Fitting an antibody to a patch of mixed charge and grease

The site on the DUF4177 domain-containing protein from Hoylesella posed a mixed chemical problem. Oily isoleucines lay among lysines, an arginine and an aspartate, beside a strand with backbone groups available for hydrogen bonding. An antibody Fv had to cover the greasy parts without leaving the polar ones stranded. Nothing was tested at the bench, so all structures and effects on binding here are computed predictions.

Target sequence: MQQKVITIAKRFQAVDQYYLNLDSITKDINDKGWIIKQIISTSFEHQPFGQEARYPVLAVTLLIEHP

Starting antibody: VH: EVQLVESGGGVVQPGGSLRLSCVASGFDFIFIDMNWVRQAPGKGLEWVAFVHLDGKTKYYAESVRGRFTISRDDSKNTVFLQMDSLRPEDTAIYYCAKLPPVGGYFLAETEDDHWGQGTLVTVSS VL: QSALTQPASVSGSPGQSITISCTGTTSNMGGGNYVSWYQQHPGKAPKAIIFDDRLLPSGISNRFSGSKFGNTASLTISGLQAEDEADYYCAAYLGSSRLLFGGGTKVTVL

A model of the two together, with the target as the first chain:
């Protein structure tokens, strides 16, 4: 049994609805023989810079396990 | 530290074959799509091939379709480019690359692009 | 066949702003195709400076900005500096996986 912590993120355009759909990443994890055991945390961060355009990041940290 | 290291370039005659390798380290390779991009001497960049993290979904530039095959071995963190029926116009530096995301998700430690140093392939008679 | 069109060269003086154009067709640029921009110094591998039309990778100066209108994407470098002298390539995604590069633009800082 192996465990690994990974963080999945998406950077959004200014007009996007800030939503992270994990369906495809869950499939990719399962296809590699890993399972998601726990969602450890979520975070949301605005990228600081001088332009008015905002490029926020939504991230999810996962505990994954390979039986 | 993320590293991509290409090998397998060399000099070959037209019609010959070469196999390029690219060993990755410093990130979770099994969750990353990989690309080959080439640059002929004094010329611009040309995308060559793509392999999805599933190891099955692959795309090729029209210029190499039917002659080149991309593959990956996740147990060795390695991506390959098998080049058959080589032509003089295939002469280039070949880079393996993890490119920036396209509207999708990414592993946080690998948002930036990463490129190898390139390996030179010369096809001449 | 279907390379994106960039000017061969663009020049500017330190502190000025320059803009590099990248023009394609409706099918490879105007149909919602995401654009990325790459900087390449001589003898070095390329490095992405813009992805998804206008987003900056971590560590890239906000002096770089990207935009797109119709079949033309643009890269603007403000506050031009000597280290900005390099080749710049646009690229457009055909879907999410295939990539088409422009011919490249040599930027000279006078």
């Amino acid at each position: 049994m192996q465990q690994k912590v990974i963080t999945i993120a998406k950077r959004f355009q200014a007009v996007d609805q800030y939503y992270l759909n994990l369906d495809s990443i869950t499939k990719d994890i399962n296809d590699k023989g890993w399972i998601i055991k726990q969602i450890i945390s979520t975070s949301f961060e605005h990228q600081p810079f001088g332009q008015e355009a905002r490029y926020p990041v939504l991230a999810v940290t996962l505990l994954i396990e390979h039986p | 530290e993320v590293q991509l290291v290409e090998s397998g370039g060399g000099v070959v005659q037209p019609g010959g074959s070469l196999r390029l390798s690219c060993v990755a380290s410093g990130f979770d390779f099994i969750f990353i799509d990989m690309n080959w991009v080439r640059q002929a001497p004094g010329k611009g960049l040309e995308w060559v091939a793509f392999v999805h993290l599933d190891g099955k979904t692959k795309y090729y530039a029209e210029s190499v379709r039917g002659r080149f095959t991309i593959s990956r071995d996740d147990s060795k963190n390695t991506v390959f480019l098998q080049m058959d029926s080589l032509r003089p116009e295939d002469t280039a530096i070949y880079y393996c690359a993890k490119l920036p995301p396209v509207g999708g998700y990414f592993l946080a430690e690998t948002e930036d692009d990463h490129w190898g140093q390139g390996t030179l392939v010369t096809v001449s008679s | 066949q279907s390379a994106l069109t960039q000017p061969a060269s663009v020049s500017g003086s330190p502190g000025q702003s320059i803009t590099i154009s990248c023009t394609g067709t409706t099918s490879n640029m105007g149909g919602g195709n995401y654009v990325s921009w790459y900087q390449q110094h001589p003898g070095k591998a390329p490095k992405a400076i813009i992805f998804d039309d206008r987003l900056l990778p971590s560590g890239i100066s906000n002096r770089f900005s990207g935009s797109k209108f119709g079949n033309t994407a643009s890269l603007t470098i403000s506050g031009l500096q000597a280290e900005d002298e390099a080749d710049y390539y646009c690229a457009a995604y055909l879907g999410s996986s295939r990539l088409l590069f422009g011919g490249g633009t040599k930027v000279t800082v006078l």

Numbering runs sequentially along each chain, and antibody residues are marked VH (heavy) or VL (light).

At the start, VH F106 and A108 in CDR-H3 paired backbones with target A9 and T7. CDR-H1 and CDR-H2 met the helix bearing target K32, while CDR-L2 lay against target R11, Q13 and Y55. Each mutant was compared with its parent, the best design so far.

The VH L53H, VH E111Y and VL L55Y mutations reduced predicted affinity. In the parent, VH L53 rested on target D28 and K32, VH E111 formed a salt bridge with target R11, and VL L55 touched target R11, Q13 and Y55. The mutant could not be placed reliably, leaving the cause unclear.

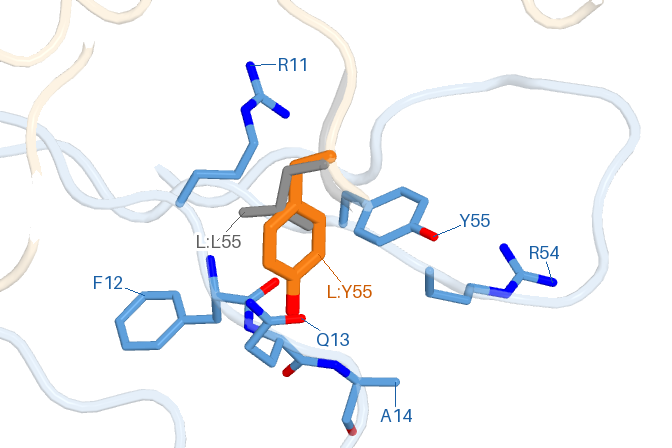
VL L55Y overlaid on the parent's pose near target R11, Q13 and Y55, with the old side chain gray, the new one orange and target residues blue. Dashes in these pictures mark polar contacts in a single prediction; the text follows the consensus of the predictions, so the two can differ.

Think of VH H52R, F106Y and A108V as a predicted upgrade to binding. VH H52 had only grazed target D28, whereas the longer, positive arginine made a salt bridge. VH Y106 added a hydrogen bond to target R11, and VH V108, a residue well suited to strands, kept the pairing with target T7. Any of these might have helped, and all three were carried forward.

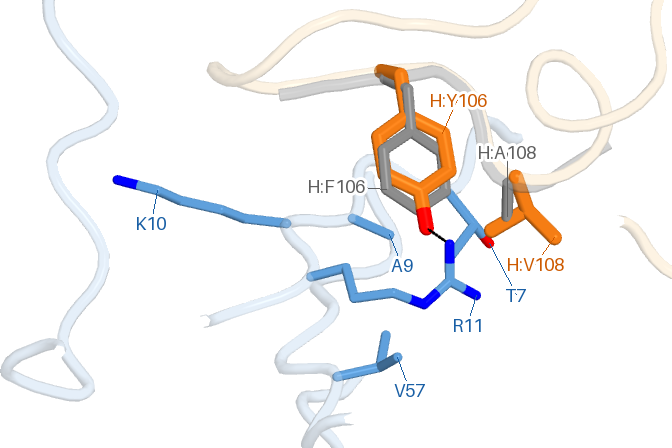
VH F106Y and A108V beside target T7, A9, K10 and R11.

It seemed from the modelling that VH I30Y, VH R52L and VL F51W left affinity lower. The tyrosine reached target W34 and the new tryptophan leaned on target R11, but leucine gave up the salt bridge to target D28. That loss may have outweighed the added aromatic contact.

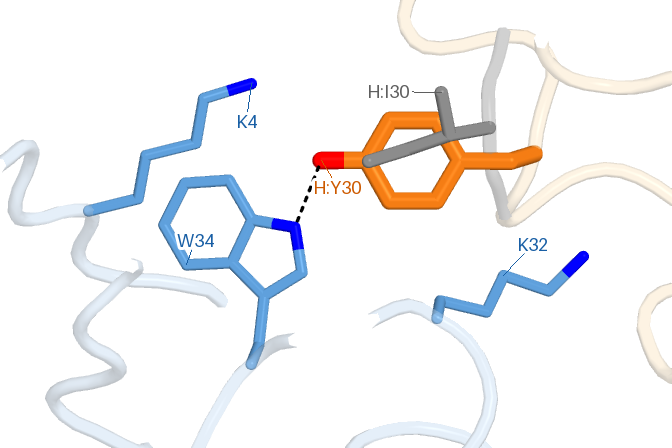
VH I30Y near target K4, K32 and W34.

The mutant with VH F31G, VH Y106I and VL L55I was expected to bind far more weakly than its parent. It removed the rings lying on target I29 and I64 and on target A9 and K10, and reshaped a leucine beside target R11. Lost packing was a plausible cause, though no dependable binding geometry emerged.

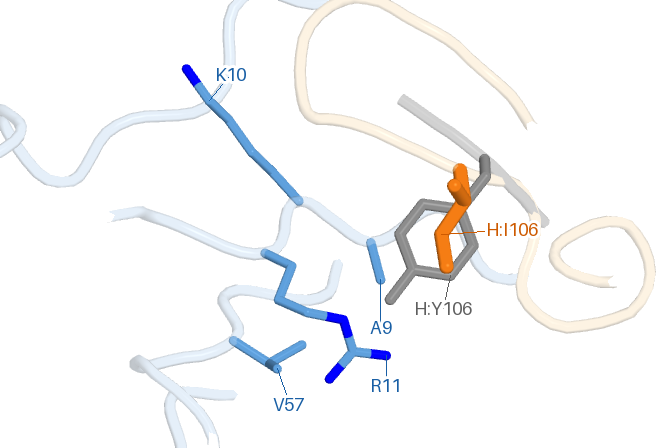
VH Y106I beside target A9, K10, R11 and V57.

With VH E111L, VL F51M and VL L56V introduced, computed affinity held steady. The salt bridge from VH E111 to target R11 vanished, but VL D52 formed one instead, perhaps compensating. None of the new side chains made lasting contact, and the parent stayed.

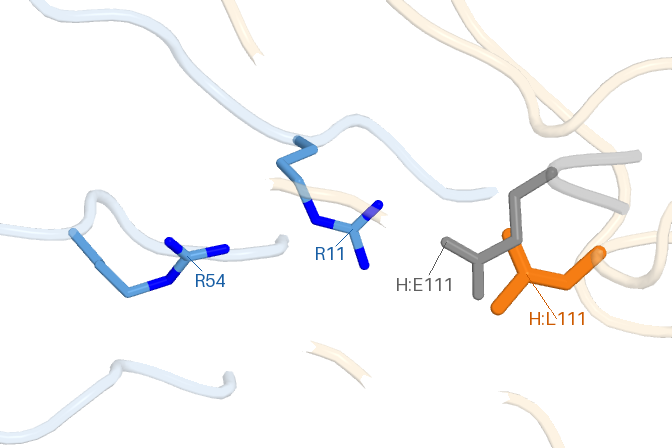
VH E111L near target R11 and R54.

The VH I30K, VH L53F and VL L56P mutations sharply reduced predicted affinity. Both VH positions had hydrogen-bonded to target K32 through the backbone. Lysine might have repelled that residue, phenylalanine crowded the helix, or proline distorted CDR-L2, but the mutant's placement was too uncertain to tell.

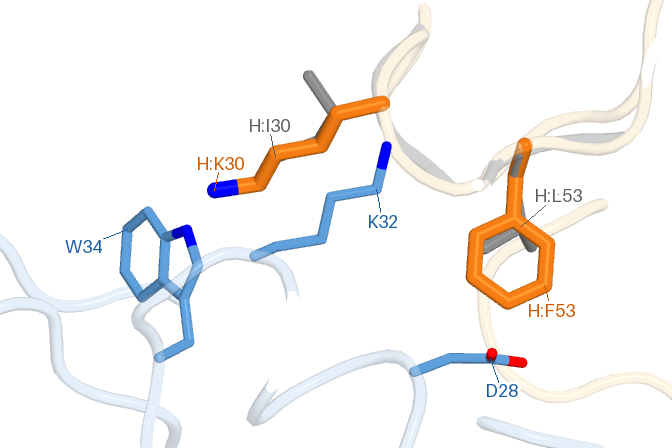
VH L53F and I30K overlaid on the parent's pose near target D28, K32 and W34.

VH V102A, VL F51K and VL D53N amounted to a predicted upgrade, and this mutant became the parent. None of these positions made much contact before or after, but the antibody shifted. VH D28, F31 and E109 gained packing against target K4, K32 and T7 respectively, while VH E111 lost its salt bridge. The benefit was probably indirect.

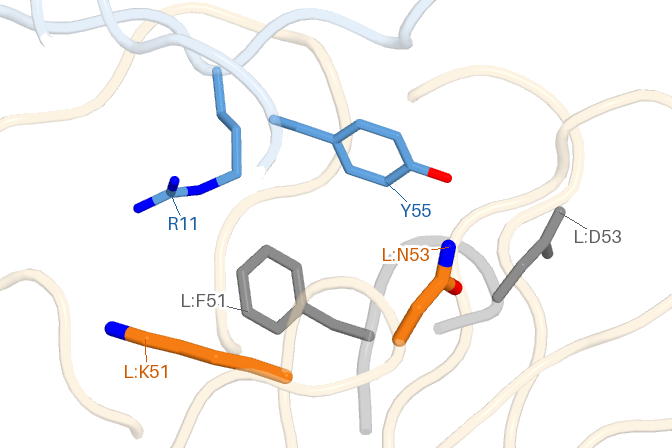
VL F51K and D53N near target R11 and Y55.

It appeared that VH I30L, VH L53Q and VL R54Y left modelled affinity where it was. Leucine reached target W34, glutamine hydrogen-bonded to target D28, and tyrosine did the same to target R54. Such bonds may only have replaced bonds to water. The mutations were not kept.

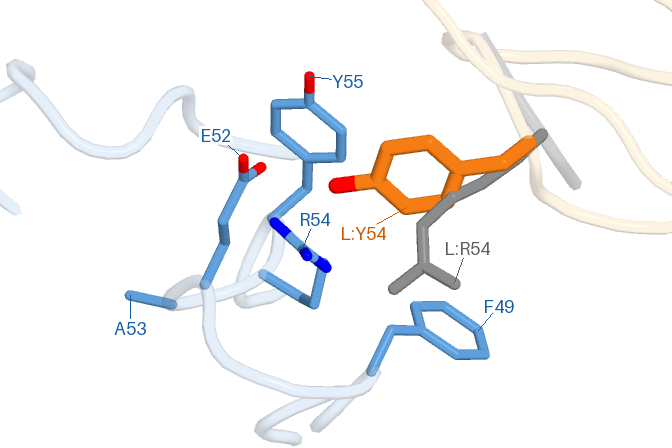
VL R54Y near target E52, R54 and Y55.

The mutant carrying VH G103L, VH E109D and VL L55I was predicted to bind more weakly than the parent. VH E109 had lain along target I6 and T7, hydrogen-bonding to the latter's backbone, and the shorter aspartate lost those contacts. VH L103 gained contact with target Q13, while VL I55 stayed peripheral. No single mutation could be blamed.

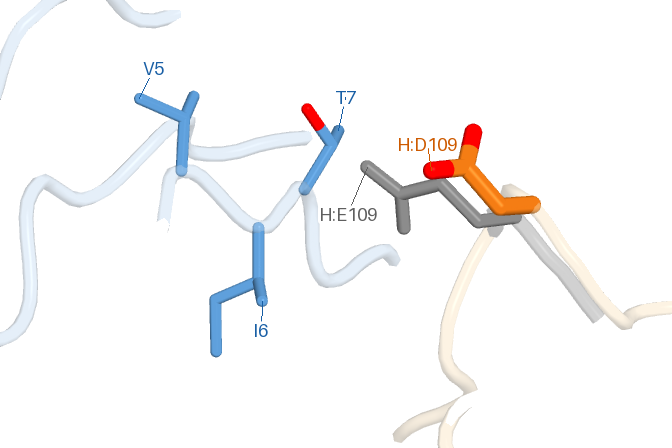
VH E109D beside target V5, I6 and T7.

With VH Y106L introduced alone, computed affinity fell. The backbone bond to target A9 survived, but packing against target A9 and K10 disappeared, and VH E109 let go of target T7. A broad, flat ring apparently covered this strand in a way that branched leucine could not.

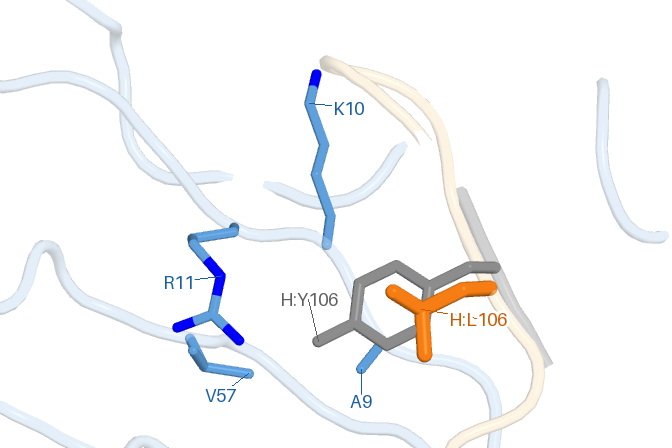
VH Y106L beside target A9, K10, R11 and V57.

The VL Y34W mutation enhanced predicted affinity and was carried forward. This CDR-L1 tyrosine had rested only on target Q13, whereas tryptophan spread across target R11, F12, Q13 and Y55. VL N53 and R54 also gained contacts with target Y55, suggesting that the larger ring helped seat the neighbouring loop.

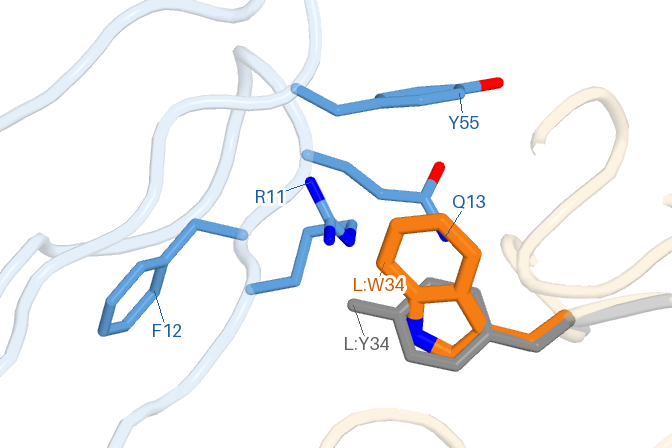
VL Y34W near target R11, F12, Q13 and Y55.

Think of VH I30Y, VH Y105H and VL R54P as a predicted downgrade. VH Y30 gained contacts with target K4 and W34, but the smaller, more polar VH H105 no longer reached target I8 or L20. Proline erased the VL arginine's salt bridge to target E52 and its contact with target Y55. Either loss of packing could have mattered.

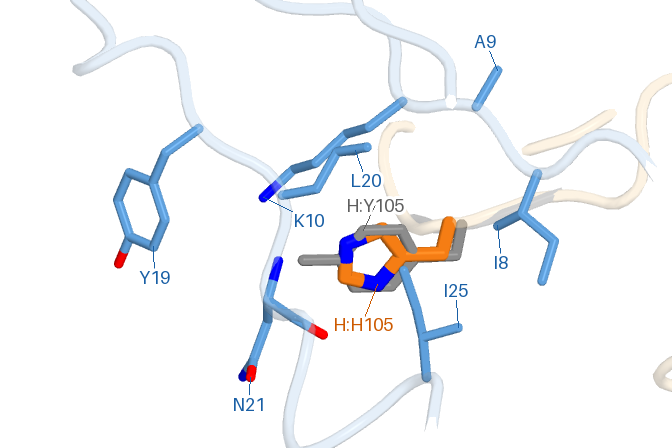
VH Y105H among target I8, K10, L20, N21 and I25.

It seemed that VH F31I, VH R52H and VL R54S left computed affinity lower. VH F31 had nestled against target I29, K32, W34 and I64, while isoleucine merely brushed the surface. Histidine lost the salt bridge to target D28, and serine the one to target E52. All three replacements were probably too short to reach the old partners.

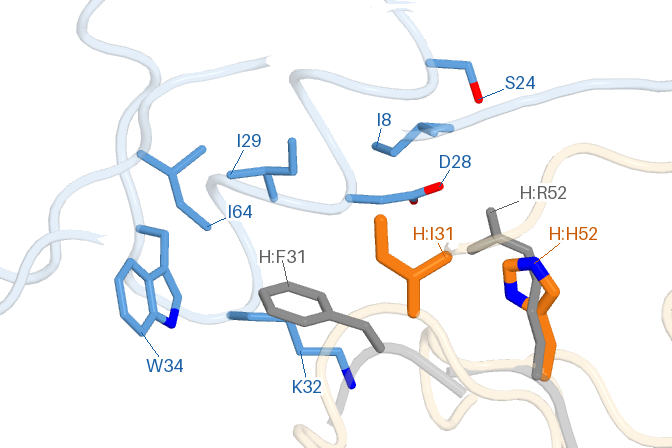
VH F31I and R52H near target D28, I29, K32 and I64.

The mutant with VH E109G, VL D52Y and VL R54K was expected to bind more strongly than its parent, and replaced it. VL Y52 still lay against target R11, and VL K54 hydrogen-bonded to the backbone of target A53 while touching target Y55. Salt bridges to target R11 and E52 went, as did the contacts of VH E109, although VH Y105 regained a hydrogen bond to target D28. The contacts did not readily explain the gain.

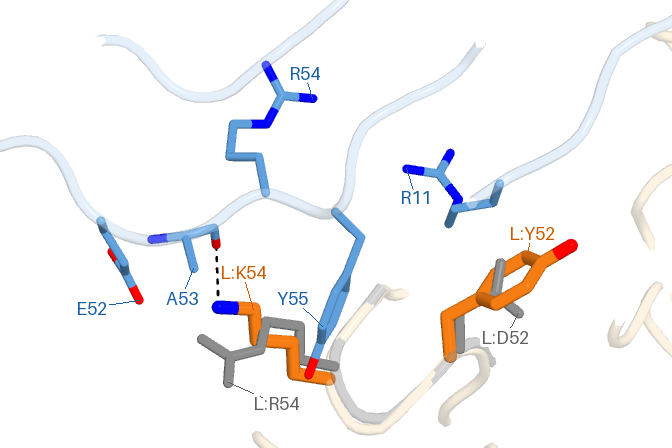
VL R54K and D52Y near target R11, E52, A53 and Y55.

With VH Y106F, VL W34Y and VL K54R introduced, predicted affinity fell. All three restored starting residues. Phenylalanine kept the strand contacts, while arginine traded target A53 and Y55 for target E52. VL Y34 hydrogen-bonded to the backbone of target F12 but stopped packing against target F12 and Y55. Given the earlier single mutation there, losing tryptophan was the likeliest cause.

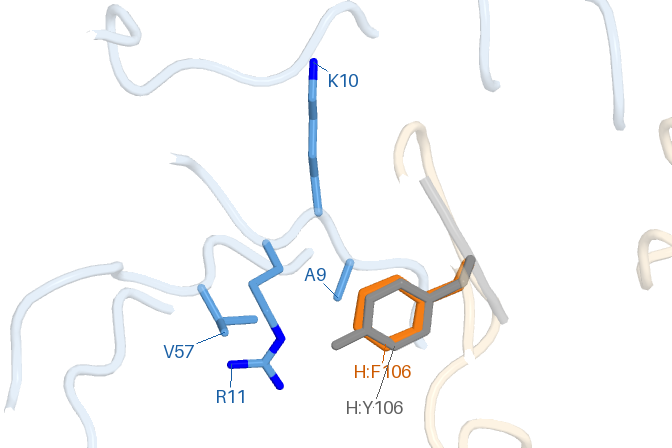
VH Y106F beside target A9, K10, R11 and V57.

The best design was therefore the one carrying VH H52R, V102A, F106Y, A108V and E109G with VL Y34W, F51K, D52Y, D53N and R54K. It was predicted to bind far better than the start, through a confidently modelled interface.

Final antibody: VH: EVQLVESGGGVVQPGGSLRLSCVASGFDFIFIDMNWVRQAPGKGLEWVAFVRLDGKTKYYAESVRGRFTISRDDSKNTVFLQMDSLRPEDTAIYYCAKLPPAGGYYLVGTEDDHWGQGTLVTVSS VL: QSALTQPASVSGSPGQSITISCTGTTSNMGGGNWVSWYQQHPGKAPKAIIKYNKLLPSGISNRFSGSKFGNTASLTISGLQAEDEADYYCAAYLGSSRLLFGGGTKVTVL

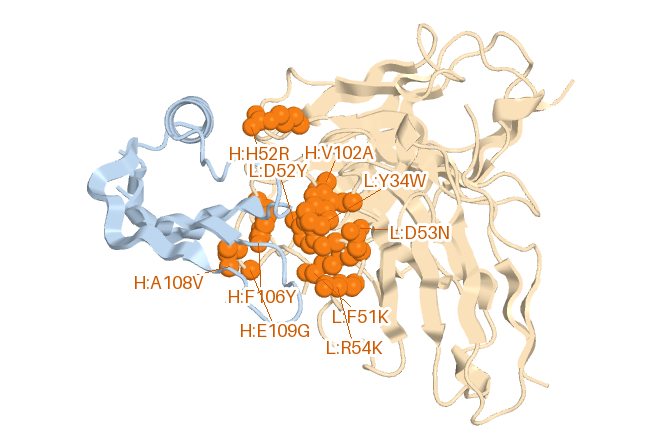
The final complex, with the target pale blue, the antibody pale orange and side chains that differ from the start as orange spheres.

The predictions favored a CDR-H3 that paired its backbone with target T7 and A9, with an aromatic ring at VH 106 covering target A9 and K10. They also favored tryptophan at VL 34, against target F12, Q13 and Y55. Those two side-chain preferences had the clearest support, since each was tested alone.

Grouped mutations pointed more tentatively to arginine at VH 52 for target D28, phenylalanine at VH 31 for target I29 and K32, and tyrosine at VH 105 for target I8 and I25. Around target R11 and Y55, packing and hydrogen bonds from CDR-L2 sufficed without salt bridges. The changes to avoid, by these predictions, were shrinking the interface aromatics or giving up the charge pair with target D28, even in return for new contacts elsewhere.